User: The target is a group-specific protein from Fictibacillus: MKPSNIENYLDYLSSKGIRFEDGQVQFFLFGKHYCDASDVQVECAIEWMLKHQFGFDPSYFIELLKRLKEENAVSKKEAYHLFNRITSQSKKHA

The starting binder is a nanobody: QVQLVESGGGLVQAGGSLRLSCAASGSISSLAVMGWYRQAPGKQRELVAAIDYEGNTYYADSVKGRFTLSRDNAKNTVYLQMNSLKPEDTAVYYCNVYDRGSYWGQGTQVTVSS

Folding the sequences together gives this model.
């Protein structure tokens, strides 16, 4: 089986000074498994989580993956478009 | 190999409480994610709550504020405290351990009468 793009993405983040504990990485893989998400979808959710929760937030991460599956958003463009809508809606009820 | 022993299910009136326990035996990684799923008749199995070794937790929106998941790392045991139970919480609850793949319990029935 080919290596996961998630490993490359996490290596990239580490090179920029963003590192996750081993347990947090395992949680990302759990979320991928549970949501049947692609590596691209997981990467987008991690990036958005970091921007909007300023760190590891397992509930936010899982929610983003669930929404990607519900809306069948499979590309980076589609994912970020969806996430922008979600974030705008949350501001009205936060 | 991991074996999961669930307990605590049963019949309760709406508004009541139940506490589910799940003990994992065998070798599991300190990185394992443990939690609970549920499946009502005719519905797909859904994740209810999950907790990592450090105590970071996820809850489904439908149970937030009513259910609390906790973990005793020394005993490899998780507890699901279910308060303010509703008829829609009626399901078979399955313990799950994710450690490079999933291990499942046999399930315990929770029935909430109106």
């Amino acid at each position: 089986m080919k290596p996961s793009n998630i490993e490359n993405y996490l290596d990239y983040l580490s090179s920029k000074g963003i590192r996750f504990e081993d347990g947090q990485v395992q949680f990302f893989l759990f979320g991928k498994h549970y949501c049947d998400a692609s590596d691209v979808q997981v990467e987008c959710a991690i990036e958005w989580m970091l921007k909007h929760q300023f760190g590891f937030d397992p509930s936010y991460f899982i929610e983003l993956l669930k929404r990607l599956k519900e809306e069948n958003a499979v590309s980076k463009k589609e994912a970020y478009h969806l996430f922008n809508r979600i974030t705008s809606q949350s501001k009205k009820h936060a | 190999q991991v074996q999961l022993v669930e307990s605590g299910g049963g019949l309760v009136q709406a508004g009541g409480s139940l506490r589910l326990s799940c003990a994992a035996s065998g070798s599991i990684s300190s990185l394992a994610v443990m939690g609970w799923y549920r499946q009502a008749p005719g519905k797909q199995r859904e994740l209810v709550a999950a907790i990592d070794y450090e105590g970071n937790t996820y809850y489904a929106d439908s149970v937030k504020g009513r259910f609390t998941l906790s973990r005793d790392n020394a005993k490899n045991t998780v507890y699901l405290q279910m308060n303010s139970l509703k008829p829609e919480d009626t399901a078979v609850y399955y313990c799950n351990v994710y450690d490079r793949g999933s291990y499942w319990g046999q399930g315990t029935q929770v029935t909430v009468s109106s």

Where do they meet?

Advisor: At a mostly helical site. Numbering each chain sequentially, binder L31 and V33 in CDR1 cover target D22, Q26, F27 and F30. In CDR2, Y58 meets target S59, I62 and K66, while Y98 in CDR3 lies across target Q26, L29, F30 and H33. Framework Y37 and L47 touch target Y34. None of these binders has been made or tested, so structures and binding effects alike are predictions.

User: Binder V33 and Y98 both touch target F30. Would V33->D with Y98->F make a stronger or weaker candidate?

Advisor: Much weaker, the prediction suggests. No reliable pose emerges. Burying a charge against target F27 and F30 is probably costly, though the two replacements aren't separated. The start remains the parent, meaning the best design so far.

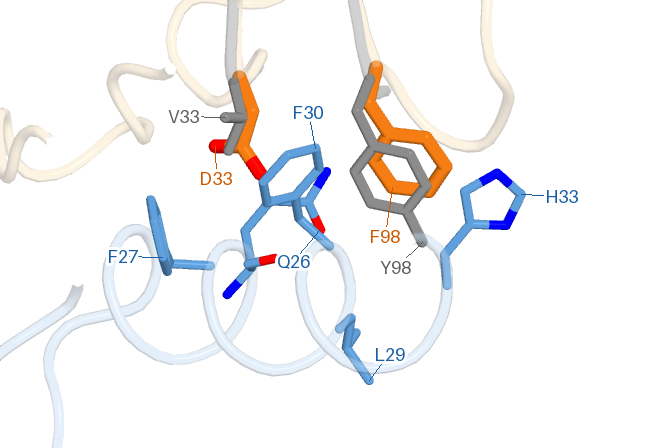
V33->D and Y98->F overlaid on the parent's pose near target F27 and F30, with old side chains gray, new ones orange and target residues blue. Each close-up shows one of several predicted models, with close polar atoms joined by dashes; the text goes by what most predictions agree on, which may be fewer bonds.

User: Binder Y59 grazes target S59, and Y98 covers target L29 and F30. Briefly: Y59->F with Y98->D, and binding?

Advisor: Predicted to suffer. The binder's placement is uncertain, but aspartate seems a poor substitute for a ring on that hydrophobic patch.

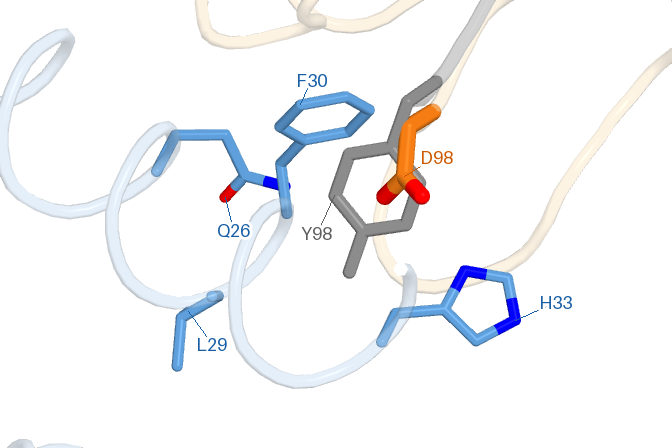
Y98->D beside target L29, F30 and H33.

User: Binder L31 rests on target D22 and Q26, while D52 skims target G23, F27 and F56. Can L31->I with D52->N be regarded as beneficial?

Advisor: Yes, predicted binding improves greatly, and this becomes the parent. I31 keeps the same partners, while binder N52 and E54 both gain hydrogen bonds to the backbone of target G23. Asparagine plausibly helps by offering a donor and removing a negative charge near target D22.

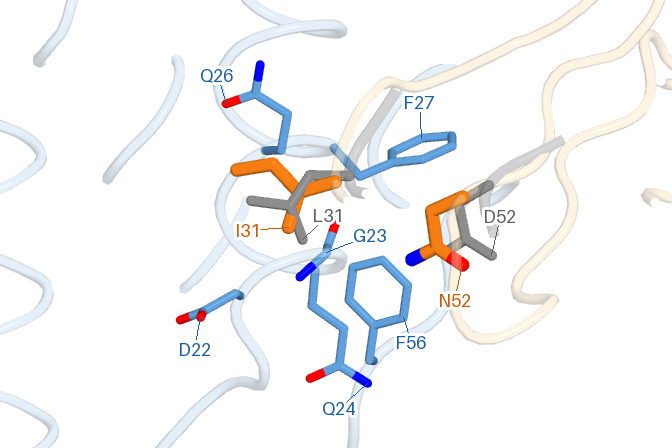
L31->I and D52->N near target D22, G23 and Q26.

User: Binder I31, V33 and Y98 all touch target Q26, the latter two also F30. With I31->L, V33->I and Y98->W, is binding tighter or looser than the parent's?

Advisor: Tighter, as modelled, so all three carry forward. They keep their partners, and the L31 backbone and binder D99 gain hydrogen bonds to target Q26. The binder's Y59 backbone bonds to target S59, while E54 loses its bond to target G23. The larger side chains may cover target F30 more fully.

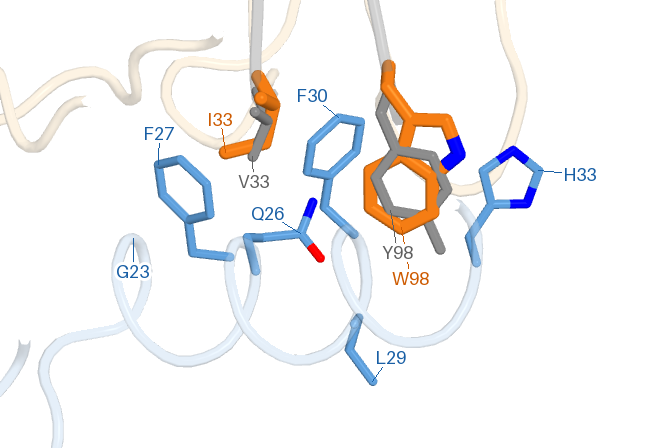
Y98->W and V33->I against target F27, F30 and H33.

User: Binder I33 touches target Q26, F27 and F30; Y58 touches target F27, S59 and I62 and hydrogen-bonds to K66. Tell me whether I33->V with Y58->I affects binding.

Advisor: It seems to: predicted binding weakens. V33 no longer reaches target Q26, I58 lacks the bond to target K66, and binder L31 and L47 lose backbone hydrogen bonds. Smaller side chains may loosen the whole fit.

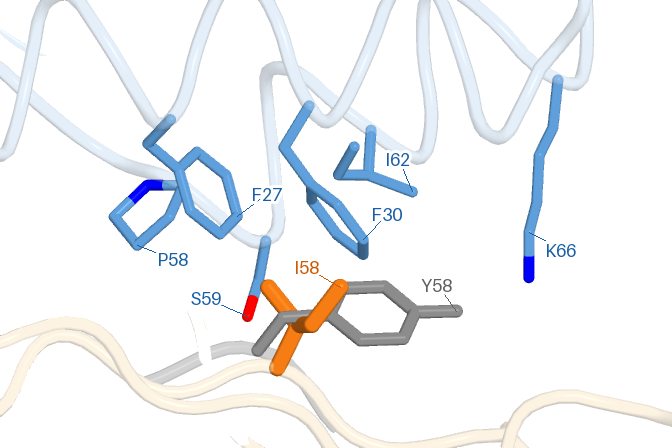
Y58->I among target F27, I62 and K66.

User: Binder N56 lies against target F27 and F56, Y58 bonds to target K66, and D99 to target Q26. Would N56->W, Y58->L and D99->T make a stronger or weaker candidate?

Advisor: Far weaker, by prediction. W56 meets target P58 instead, L58 shifts to target Y34 and I62, and both bonds disappear. Neither W56 nor L58 covers target F27, which may explain part of the loss.

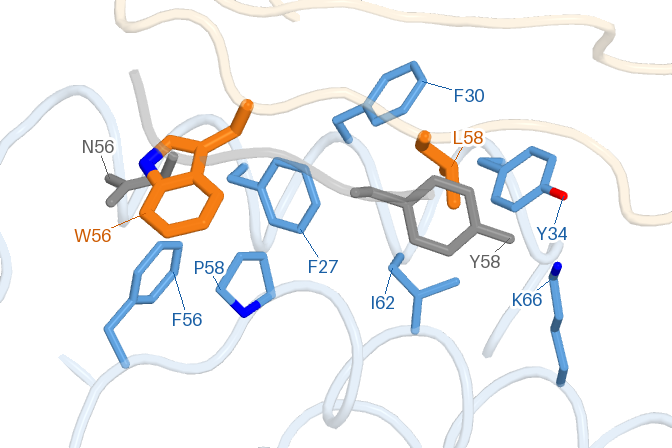
Y58->L and N56->W near target F27, Y34 and P58.

User: Binder I33 and W98 share target Q26 and F30. Briefly: I33->L with W98->L, and binding?

Advisor: Severely impaired in the prediction, with no dependable pose. Both replacements are hydrophobic, so shape and size probably matter too.

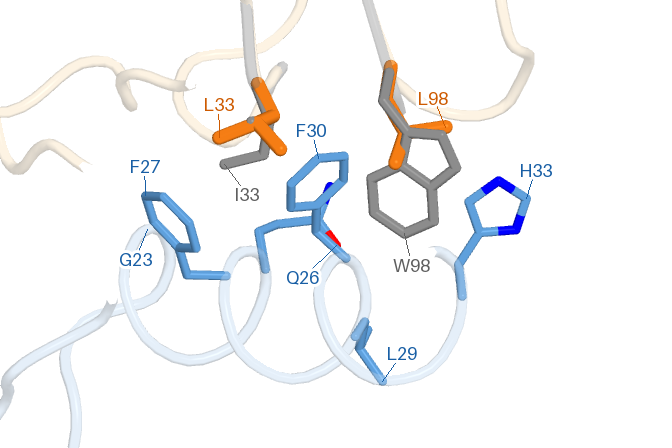
W98->L and I33->L overlaid on the parent's pose near target Q26 and F30.

User: Binder L31 touches target D22 and Q26, and W98 spans target Q26, L29, F30 and H33. Is L31->A with W98->Q beneficial?

Advisor: No, it is predicted to be very detrimental. A31 retains only target Q26, and Q98 only target F30. Lost packing is the likely cause.

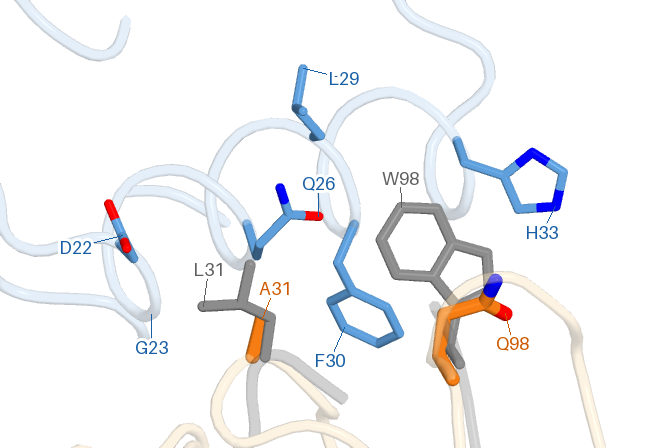
W98->Q and L31->A beside target D22, Q26 and F30.

User: Binder I33 sits against target F27 and F30, while I51 only brushes F27. Does I33->N with I51->S bind more tightly or loosely than the parent?

Advisor: Far more loosely, as computed, and the pose is unresolved. Asparagine probably suits those aromatic rings poorly, and serine may weaken the support beneath CDR2.

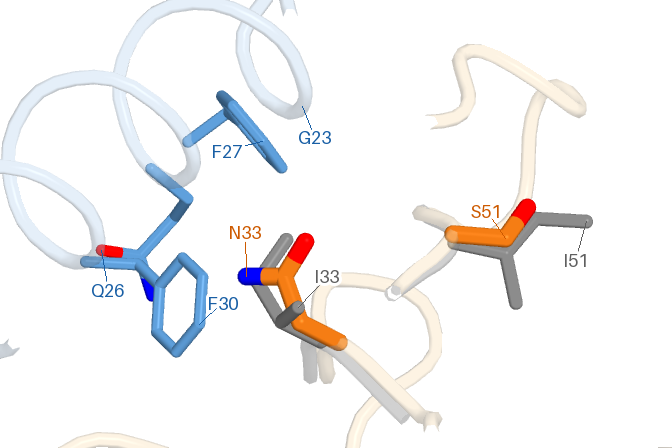
I33->N and I51->S near target F27 and F30.

User: Binder L31 and W98 touch target Q26, and Y58 bonds to target K66. Tell me whether L31->S, Y58->L and W98->Y affect binding.

Advisor: They seem to: modelled binding falls sharply. S31 loses target D22, Y98 loses target Q26, and the hydrogen bonds to target Q26 and K66 vanish. L58 still covers target F27 and I62, so the damage may be spread across positions.

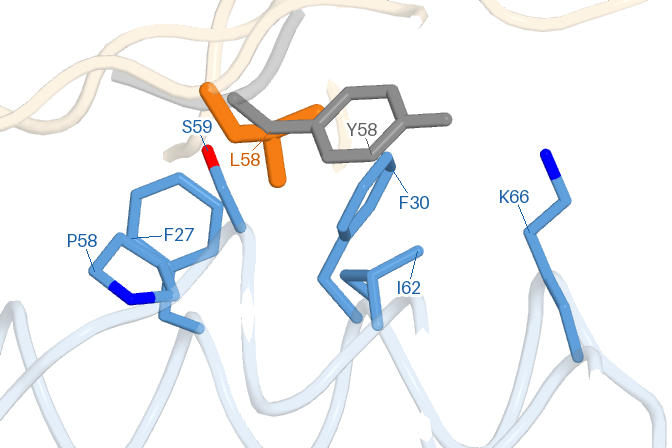
Y58->L beside target F27, P58 and I62.

User: Binder N56 contacts target F27 and F56, and S102 just reaches target H33. Would N56->R with S102->T be a stronger or weaker candidate?

Advisor: It is expected to be much weaker. Arginine may be too long for that spot, but there is no trustworthy pose to explain the result.

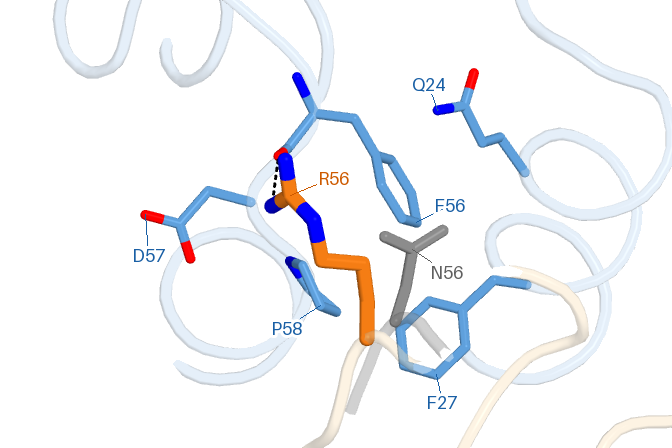
N56->R near target F27 and F56.

User: Binder N56 and Y58 both lean on target F27. Briefly: N56->S with Y58->R, and binding?

Advisor: Predicted to be badly impaired. The contacts are uncertain, though arginine would replace an aromatic ring with a positive charge near target K66, which could be unfavorable.

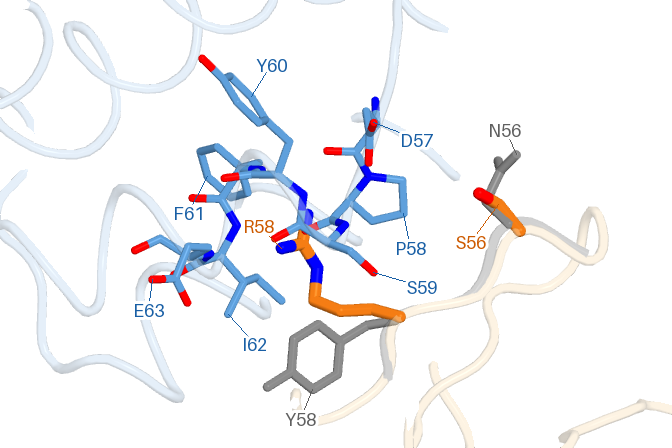
Y58->R and N56->S overlaid on the parent's pose near target P58, S59 and I62.

User: Binder E54 skims target E21 and G23, and Y58 covers target F27 and I62. Can E54->R with Y58->N be considered beneficial?

Advisor: No, the computed effect is strongly detrimental, with no settled pose. Arginine might suit the acidic target E21, so losing the tyrosine's packing is the likelier problem.

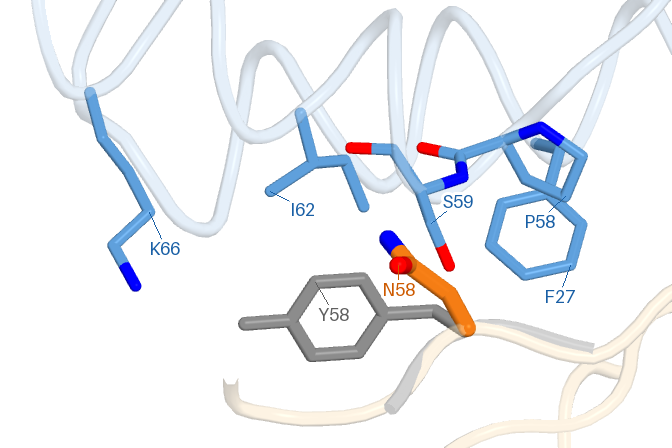
Y58->N overlaid on the parent's pose near target F27, I62 and K66.

User: Binder W98 lies over target L29, F30 and H33, while R100 grazes target Q26 and L29. Is binding tighter or looser with W98->V and R100->F?

Advisor: Much looser, the prediction says, and the binder cannot be placed reliably. A ring two positions along apparently cannot stand in for the tryptophan.

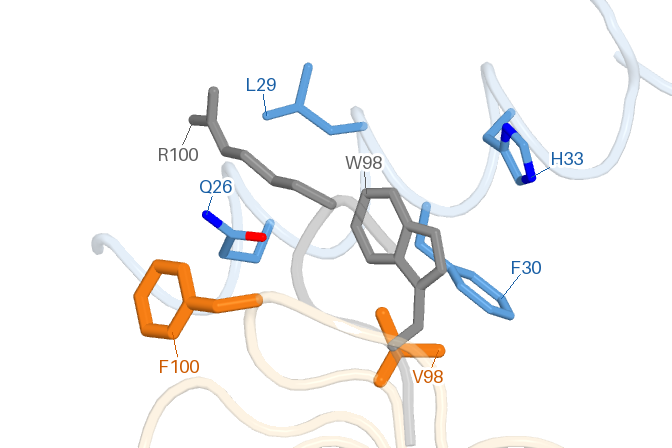
W98->V and R100->F beside target L29, F30 and H33.

User: Binder I33 presses on target F27, which I51 scarcely reaches. Tell me whether I33->V with I51->P affects binding.

Advisor: It appears to: predicted binding weakens greatly, leaving no credible pose. Earlier designs dock with V33, so suspicion falls on proline, which could distort the strand entering CDR2.

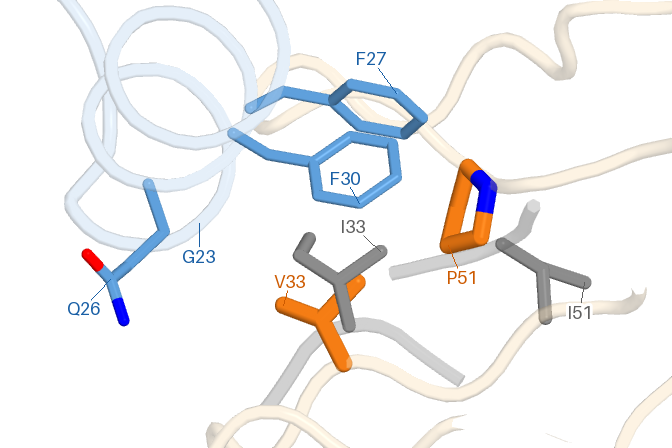
I33->V and I51->P overlaid on the parent's pose near target F27 and F30.

User: Binder L31 touches target D22 and Q26; N52 bonds to target G23 and touches F27. Would L31->F with N52->G be stronger or weaker?

Advisor: Far weaker, as modelled. F31 adds contact with target G23, but glycine loses the hydrogen bond there, and the bonds to target Q26 go too. The added bulk evidently fails to compensate.

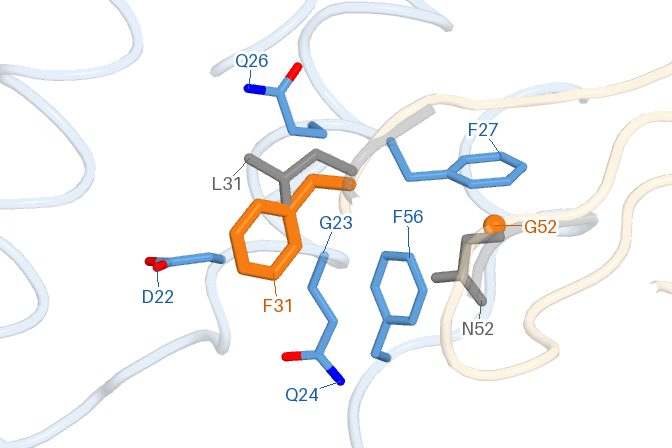
L31->F and N52->G near target G23, Q26 and F27.

User: Binder L31 rests on target D22 and Q26, and Y58 on target F27, S59 and I62. Briefly: L31->G with Y58->V, and binding?

Advisor: Heavily impaired, by prediction. No clear pose remains, perhaps because two separate patches lose packing at once.

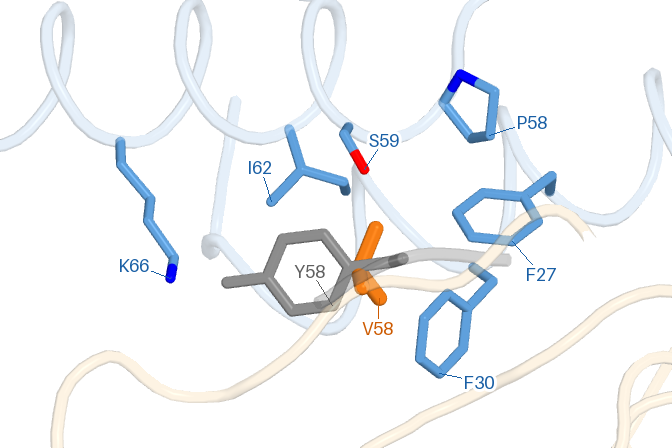
Y58->V among target F27, S59 and I62.

User: Binder L31 meets target D22 and Q26, and N56 meets target F27 and F56. Is L31->R with N56->D beneficial?

Advisor: No, it is predicted to be about neutral, so the parent stays. R31 touches only target Q26, without the backbone bond, while D56 keeps both phenylalanines. Binder N52 and Y58 gain packing on target G23 and P58 respectively, possibly offsetting the losses.

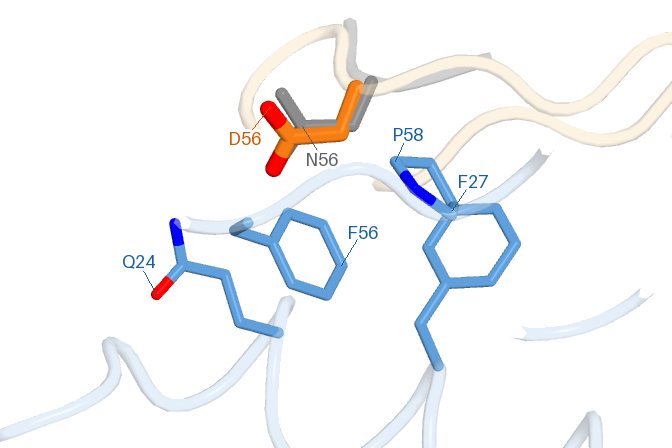
N56->D beside target F27 and F56.

User: Binder E54 lightly touches target E21 and G23, and N56 sits on target F27 and F56. Does E54->I with N56->D bind more tightly or loosely than the parent?

Advisor: More tightly, as predicted, and both are kept. I54 settles against target E21, D56 retains its partners, and binder N52 and Y53 close in on target G23, although Y58 loses its bond to target K66. Removing a negative charge beside target E21 plausibly helps, but neither replacement is tried alone.

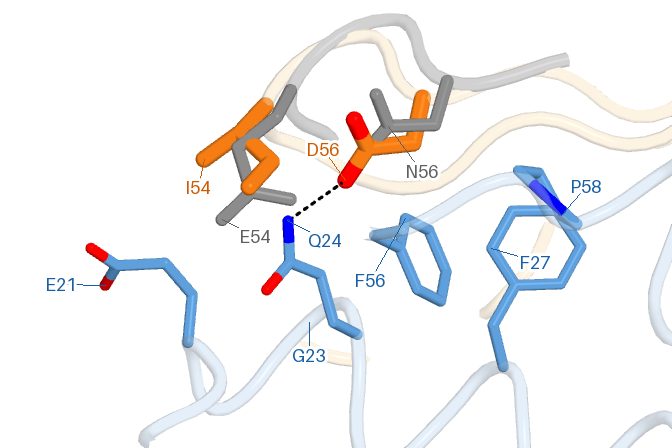
N56->D and E54->I near target E21, F27 and F56.

User: Which design is best overall?

Advisor: That last one, with far better predicted binding than the start. It carries V33->I, D52->N, E54->I, N56->D and Y98->W: QVQLVESGGGLVQAGGSLRLSCAASGSISSLAIMGWYRQAPGKQRELVAAINYIGDTYYADSVKGRFTLSRDNAKNTVYLQMNSLKPEDTAVYYCNVWDRGSYWGQGTQVTVSS

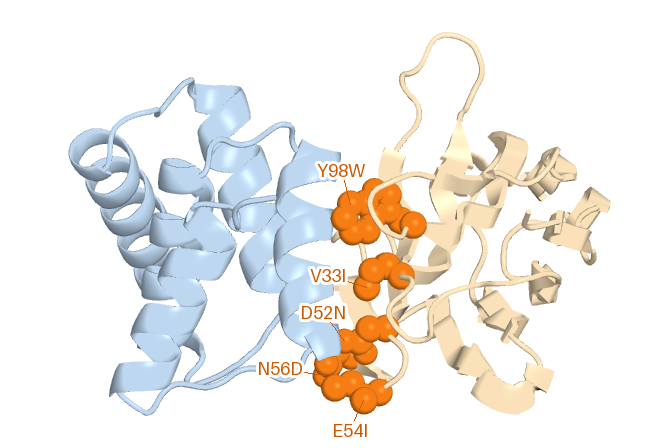
The final complex, with the target pale blue, the binder pale orange and side chains that differ from the start as orange spheres.

User: What does this target want from a binder?

Advisor: The predictions favor close hydrophobic cover of target F27, L29, F30 and I62, supplied by binder isoleucine at 33, tyrosine at 58 and a large aromatic at 98, with framework Y37 and L47 on target Y34. They also favor leucine or isoleucine at binder 31, asparagine at 52 to bond with target G23, an uncharged side chain at 54, and compact asparagine or aspartate at 56. In the best design, binder D99 hydrogen-bonds to target Q26 and R100 forms a salt bridge with target E7.

They disfavor designs with polar residues at binder 33, nonaromatic ones at 58 or 98, very small ones at 31, bulky ones at 56, or serine or proline at 51. Since the replacements all come in groups, each preference is an inference.